Designing a nanobody against a cupin from Acetobacteraceae

How do you cover a greasy surface that has charges of both signs around its edge? That is the problem posed by our target, a cupin from Acetobacteraceae. Its strands display valine, leucine, isoleucine and aromatic side chains, with arginines and acidic residues close by.

Here is the target: MTSKTTATHHTVIDRAELRVTEWRLEPAAATGHHRHDFDYLVVPLTTGVLRAVAANGTTETPLTPGKPYFRKAGVEHDVINAGAAPLAFLEIELKDRPG

And here is our starting nanobody: EVQLVESGGGLVQAGGFLRLSCELRGSPLGVIFSAWFRQAPGKEREFVAGMDRDGYKSEFVKGRFTISRDNAKSTVYLQMSSLKPEDTAIYFCARIFLLKSGGDRLAFAYWGRGTQVTVSS

Backbone model:
Amino acid sequence: MTSKTTATHHTVIDRAELRVTEWRLEPAAATGHHRHDFDYLVVPLTTGVLRAVAANGTTETPLTPGKPYFRKAGVEHDVINAGAAPLAFLEIELKDRPG
Amino acid sequence: EVQLVESGGGLVQAGGFLRLSCELRGSPLGVIFSAWFRQAPGKEREFVAGMDRDGYKSEFVKGRFTISRDNAKSTVYLQMSSLKPEDTAIYFCARIFLLKSGGDRLAFAYWGRGTQVTVSS
């Protein structure tokens, strides 16, 4: 059974060089479709699974505290908590430090 | 080898203060964000305070908790004052790194093991 519950978020820091946002998702909650204008990293606060649904397919990424991951700018997707427990992570956007 | 060493937790009466320390030993180049989180029993980890590479602070426990650093010791502190029973939690330090390799960037975090802060009424 699929729920259309919306993820919640709040800004931790928003500076010229970086923006840090905390996201929280109940089971089956989704961020809504969005596009990333900056390279970003995800820092898990909980264990869980994120499902990213994009035009070119669907992927699932495990979240484990201590195992961040990096994504390039231009990603456009809807992100859903595919697990059974509440999930949280930080999203750190890198505004002026490209690779 | 990179190591993260936390200290400073303990039991304190309401109204008291503590200073938590988070020392990063090894090669700390590339730290872009340092933060403290806390987790009370049955709750999810929540952000307490953070500092970017330039020293800009974000402090969610306004007026009571202050993040600071000593770059010579590669250490970040959380100064906790006017402590309340609701501040009781395990406090975690996180240090976030960004390394560049060719055209790619790699990100990782070191988390402390957590230090218990207990505030009695």
């Amino acid at each position: 059974m699929t729920s259309k519950t919306t993820a919640t978020h709040h800004t931790v820091i928003d500076r010229a060089e970086l923006r840090v946002t905390e996201w929280r998702l109940e089971p089956a909650a989704a961020t809504g479709h969005h596009r990333h204008d900056f390279d970003y990293l995800v820092v898990p606060l909980t264990t869980g699974v994120l499902r990213a649904v994009a035009a070119n397919g669907t992927t699932e990424t495990p979240l484990t505290p201590g195992k961040p991951y990096f994504r390039k700018a231009g990603v456009e997707h809807d992100v859903i908590n595919a697990g059974a427990a509440p999930l949280a992570f930080l999203e750190i956007e890198l505004k002026d430090r490209p690779g | 080898e990179v190591q993260l060493v936390e200290s400073g937790g303990g039991l304190v009466q309401a109204g008291g203060f503590l200073r938590l320390s988070c020392e990063l030993r090894g090669s700390p180049l590339g730290v872009i964000f340092s933060a403290w989180f806390r987790q009370a029993p049955g709750k999810e980890r929540e952000f307490v305070a953070g500092m970017d590479r330039d020293g800009y602070k974000s402090e969610f426990v306004k007026g009571r908790f202050t993040i600071s650093r000593d770059n010579a010791k590669s250490t970040v502190y959380l100064q906790m004052s006017s402590l309340k029973p609701e501040d009781t939690a395990i406090y975690f330090c996180a240090r976030i790194f960004l390394l560049k390799s060719g055209g790619d960037r790699l990100a990782f975090a070191y988390w402390g093991r957590g230090t218990q802060v207990t505030v009695s009424s």

The structures we discuss are generated by a model, and every effect on binding is predicted from them, with nothing measured. Numbering runs sequentially along each chain, without an antibody convention, and residues are the binder's unless I assign them to the target. Each mutant is made from, and compared with, the best design so far, which I call the incumbent.

1. Relative to the incumbent, D to P at position 52 with R to H at position 53 is predicted to weaken the association greatly. In CDR2, D52 forms a salt bridge with target R15, while R53 only grazes target E17. The mutant cannot be placed reliably. Losing the bridge or constraining the loop with proline could be responsible.

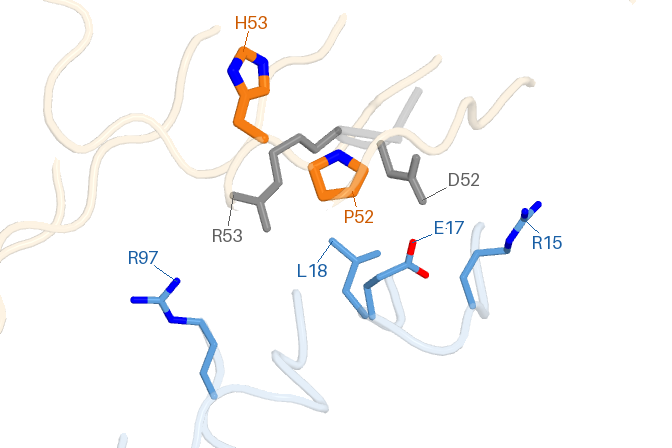
D to P at 52 and R to H at 53, with old side chains gray, new ones orange, and target R15, E17, L18 and R97 blue. Each close-up shows one of several predicted models, with close polar atoms joined by dashes; only those that persist from model to model count as bonds in the text.

2. Take G to V at position 103 with A to M at position 109, both in CDR3: predicted binding stays about level. Neither residue at 103 makes a lasting contact. Methionine adds target V43 to alanine's contact with target P68, but losses elsewhere, including W111 against target L45, may offset that.

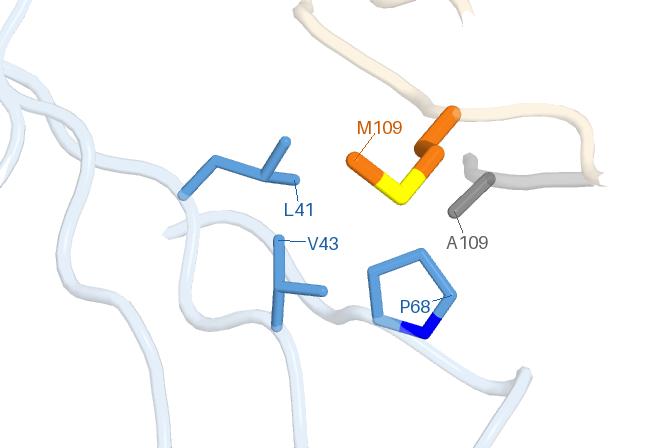
A to M at 109, beside target L41, V43 and P68.

3. The binder bearing F to L at position 33 is expected to engage the target about as tightly as the incumbent. This CDR1 phenylalanine rests on target I13 and V20. Leucine keeps only the latter, which apparently suffices. With no clear gain, we keep phenylalanine.

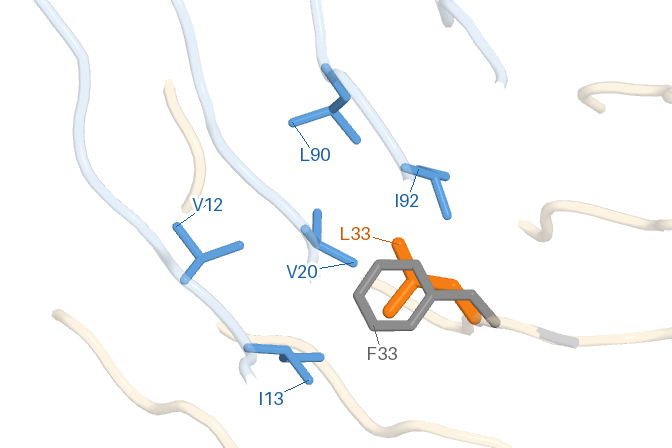
F to L at 33, near target V12, I13 and V20.

4. The sequence containing F to G at position 33 is predicted to bind far more loosely. Glycine has no side chain to cover target I13 and V20, and no convincing binding arrangement emerges. The position probably needs some nonpolar bulk.

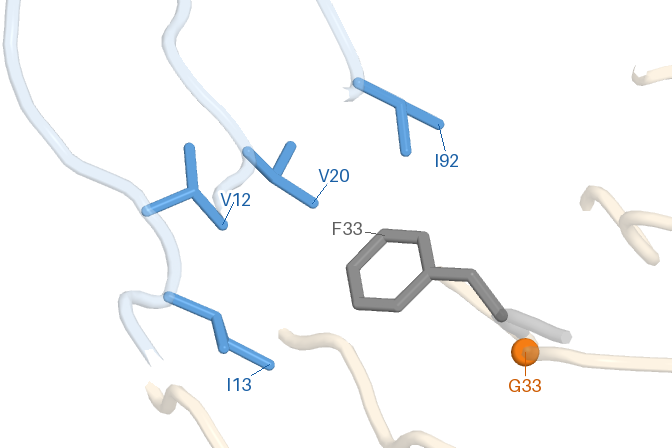
F to G at 33, laid onto the earlier design's pose, near target I13 and V20.

5. Modeling suggests that, with Y to E at position 56, the binder loses much of its affinity. The CDR2 tyrosine lies against target R15. You might expect glutamate to pair with that arginine, but the mutant has no dependable placement, suggesting that charge cannot substitute for the ring.

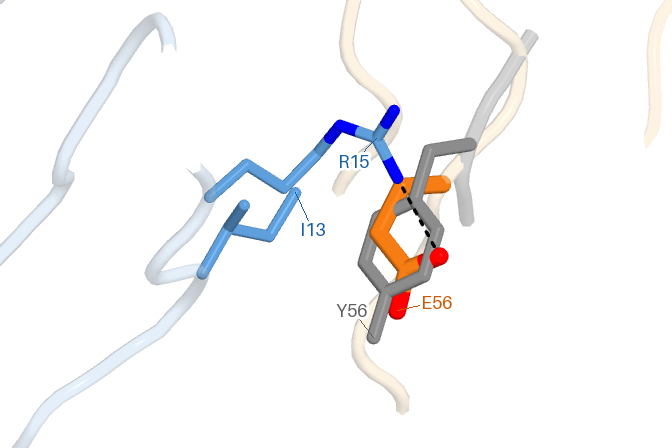
Y to E at 56, beside target I13 and R15.

6. Against the incumbent, Y to L at position 56 with D to R at position 104 greatly weakens the computed association. Leucine still touches target R15, though it lacks a flat aromatic face. In CDR3, D104 brushes target K72, whereas arginine finds no steady partner. Either replacement could carry the cost.

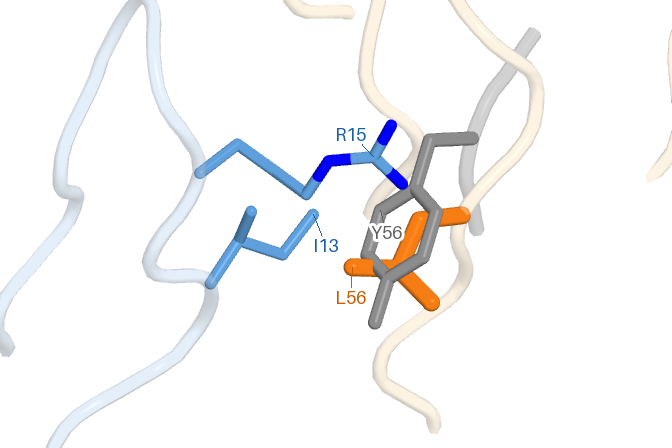
Y to L at 56, beside target I13 and R15.

7. Consider Y to R at position 56 with R to V at position 105: predicted binding falls steeply. The first would put a positive charge beside target R15. The second removes a CDR3 arginine that pairs with target D39 and leans on target F70 and L94. The mutant's position is too uncertain to read new contacts.

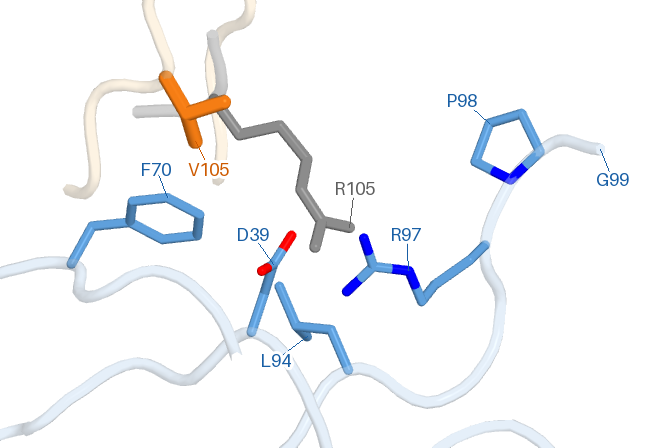
R to V at 105, near target D39, F70 and L94.

8. The binder bearing S to T at position 34 and R to D at position 105 is predicted to engage the target more tightly. Position 34, in CDR1, makes no steady contact either way. D105 keeps target F70 and bridges to target R97, despite lying near the negative target D39. I32 and L98 also gain contact with target L41. The new bridge may help, although neither replacement is tested alone. We carry both forward.

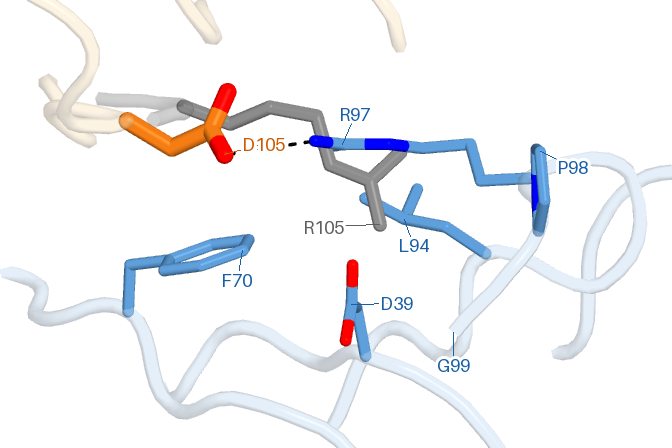
R to D at 105, near target D39, F70 and R97.

9. The sequence containing Y to E at position 56, built on this new incumbent, is expected to bind more loosely. Tyrosine here covers target I13 and R15. Glutamate touches only the arginine and forms no salt bridge, so lost nonpolar packing is a plausible cause.

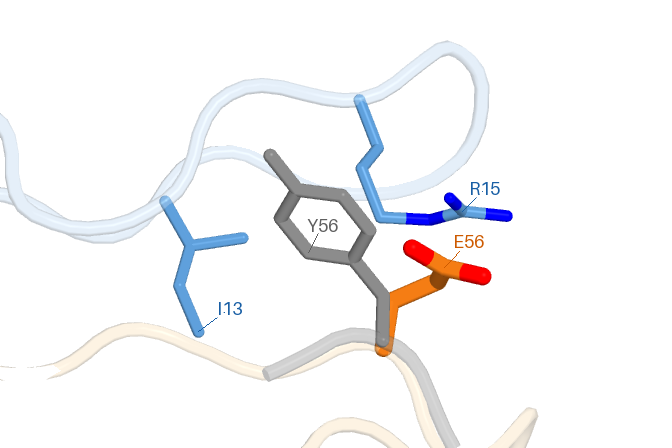
Y to E at 56, beside target I13 and R15.

10. Modeling suggests that D to E at position 52 with K to W at position 57 costs affinity. Glutamate preserves the bridge to target R15 and reaches target L18, but also approaches target E17, which may repel it. Position 57 has no stable contact before or after, while Y56, S58 and F60 each lose some packing.

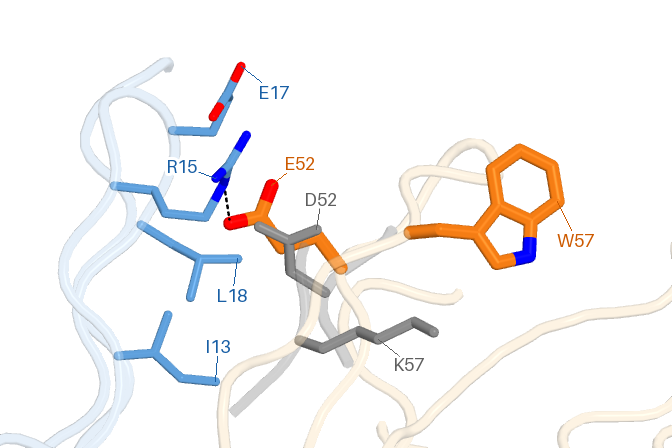
D to E at 52 and K to W at 57, near target R15, E17 and L18.

11. Relative to the incumbent, D to T at position 104 with D to R at position 105 weakens the predicted association. Position 104 stays unengaged. Arginine bridges to target D39 and D96 in place of target R97, while I32 loses target L41 and A107 loses target Y69. Attractive charge pairs alone evidently do not settle the outcome.

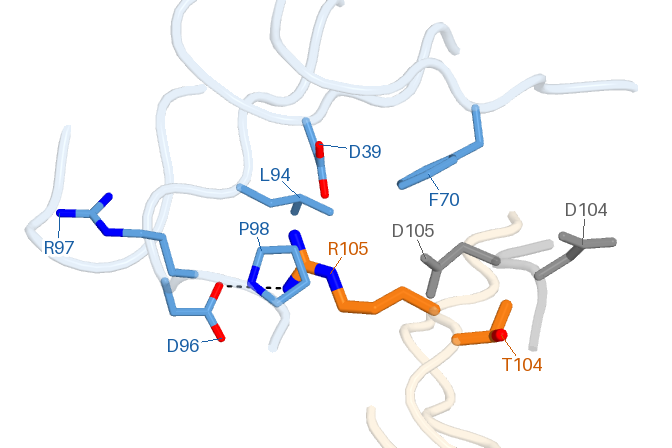
D to T at 104 and D to R at 105, near target D39, D96 and R97.

12. Now A to V at position 109: predicted binding goes up. Alanine touches only target P68, while valine also reaches target V43 and G66, probably filling spare room with its short branches. Nearby, W111 gains a hydrogen bond to the backbone of target P65. This mutant becomes the incumbent.

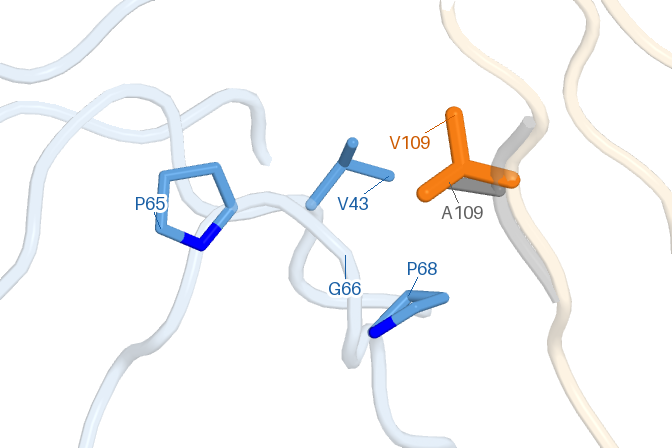
A to V at 109, beside target V43, G66 and P68.

13. The binder bearing K to E at position 100 and V to L at position 109 is predicted to hold the target far less tightly. In CDR3, glutamate turns a like-charge encounter with target R97 into a salt bridge, and leucine keeps valine's partners. However, W111 loses its hydrogen bond and L98 leaves target L41. Leucine's bulk may shift the loop, but we cannot separate the two replacements.

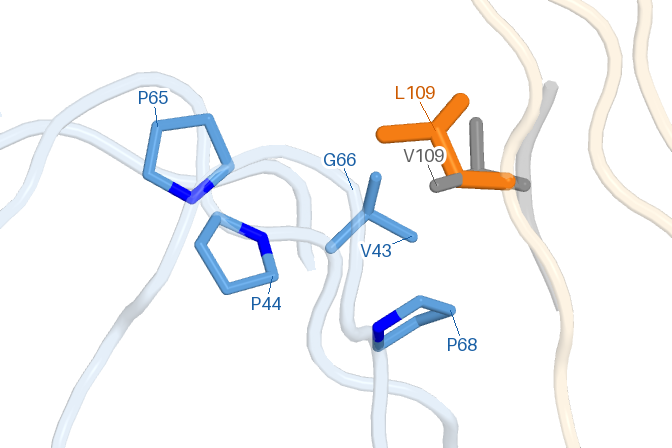
V to L at 109, beside target V43, G66 and P68.

14. The sequence containing Y to F at position 56 is computed to bind more loosely. Both rings lie on target I13 and R15. The hydroxyl therefore seems to matter, although the contacts do not show why.

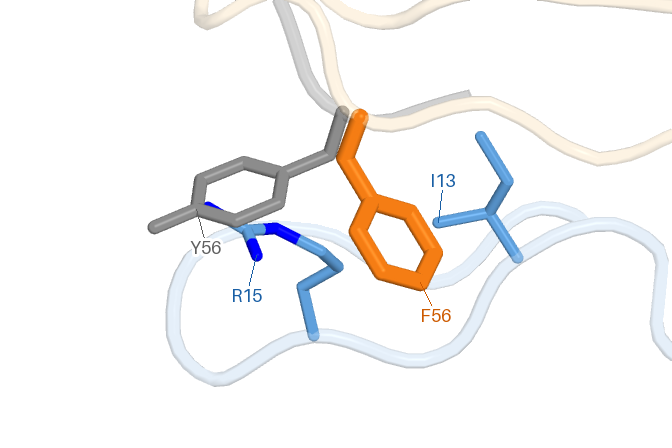
Y to F at 56, beside target I13 and R15.

15. Modeling suggests that, with D to E at position 104, the binder gains affinity. Aspartate only skims target K72, and the longer glutamate has no persistent partner, so the contacts leave this gain unexplained. E104 joins the incumbent.

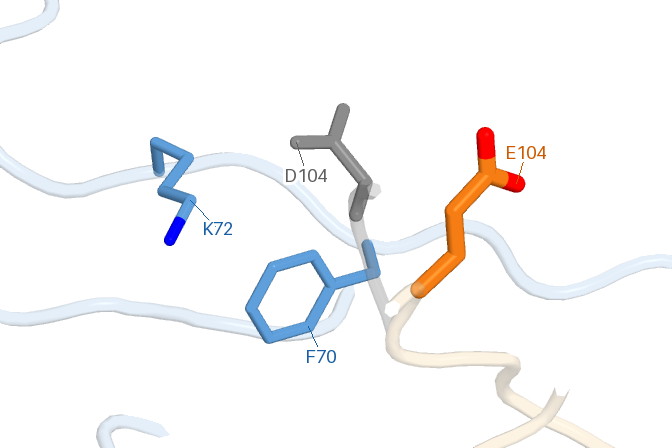
D to E at 104, with target F70 and K72.

16. Relative to this incumbent, F to L at position 33 leaves the predicted association about the same. Leucine keeps target V20 but gives up target V12 and I13. Framework F47 may compensate, gaining contact with target L90 and a backbone hydrogen bond to target E22. Phenylalanine stays.

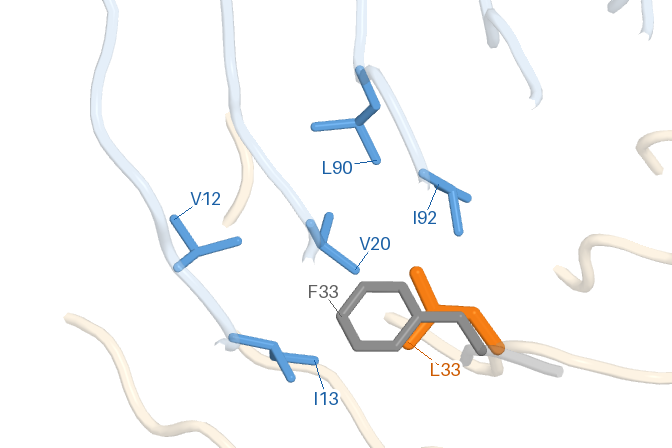
F to L at 33, near target V12, I13, V20 and L90.

17. Take F to Y at position 33: predicted binding drops sharply. The ring still meets target I13 and V20 but loses target V12. The added hydroxyl is probably hard to accommodate among these nonpolar side chains.

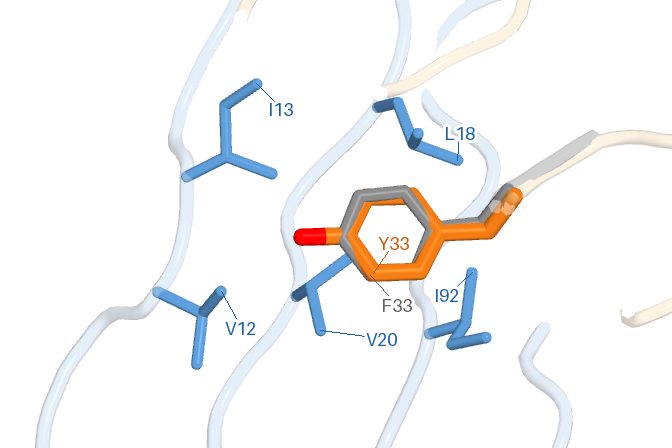
F to Y at 33, near target V12, I13 and V20.

18. The binder bearing A to I at position 107 is expected to engage the target far less tightly. This CDR3 alanine nestles against target L41, P68 and Y69, whereas isoleucine meets target L41 and F70. I32, I96 and L98 all lose hydrophobic contacts, as though the larger side chain props the surfaces apart.

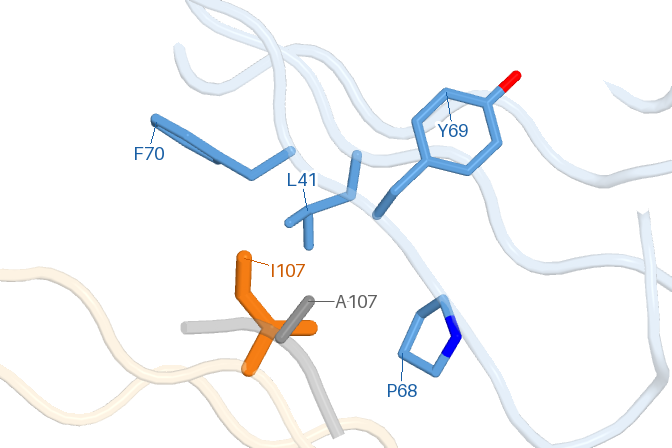
A to I at 107, beside target L41, P68, Y69 and F70.

19. The sequence containing F to L at position 33 and F to Y at position 108 is predicted to bind about as tightly as the incumbent. Leucine again retains only target V20, and either ring at 108 scarcely reaches target P68, which may explain the tolerance. Neither replacement is kept.

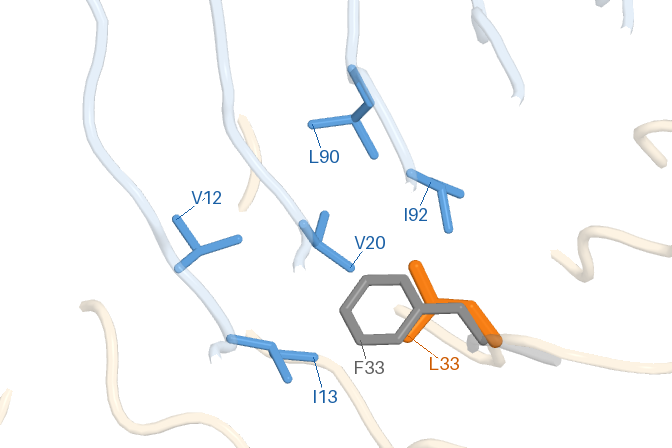
F to L at 33, near target V12, I13 and V20.

The best design overall carries T34, E104, D105 and V109. It is predicted to bind far better than the start, and its interface is modeled with confidence.

Here is its sequence: EVQLVESGGGLVQAGGFLRLSCELRGSPLGVIFTAWFRQAPGKEREFVAGMDRDGYKSEFVKGRFTISRDNAKSTVYLQMSSLKPEDTAIYFCARIFLLKSGGEDLAFVYWGRGTQVTVSS

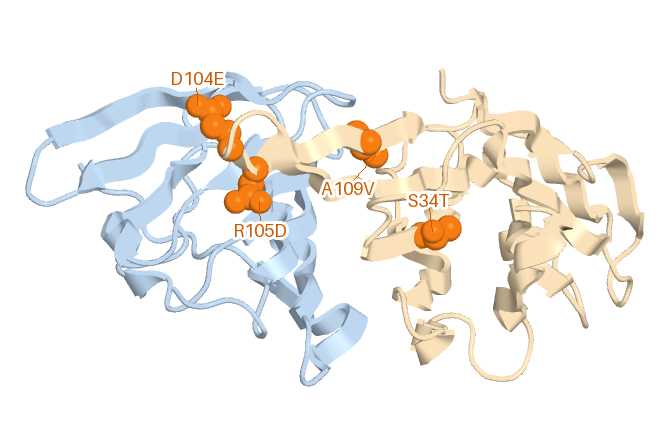
The whole final complex, with the target pale blue, the binder pale orange, and side chains that differ from the start as orange spheres.

So what does this target want? The predictions favor a closely fitted hydrophobic cover. I32, I96 and L98 lie over target L41, V43, F70 and I92, while framework F37, F47, F60 and W111 extend the cover, though none of these was varied. Position 33 suits phenylalanine or leucine against target V20. Around target P68, the preference is for alanine at 107 and valine at 109.

At the charged edge, the predictions favor D52 and Y56 beside target R15, and glutamate at 104 for reasons unseen. They also favor D105 near target R97, with the caution that it arrives together with T34.

They argue against glycine or tyrosine at 33, isoleucine's bulk at 107, and giving up tyrosine at 56. And be wary of a new salt bridge that comes with lost packing elsewhere, because predicted binding can still fall.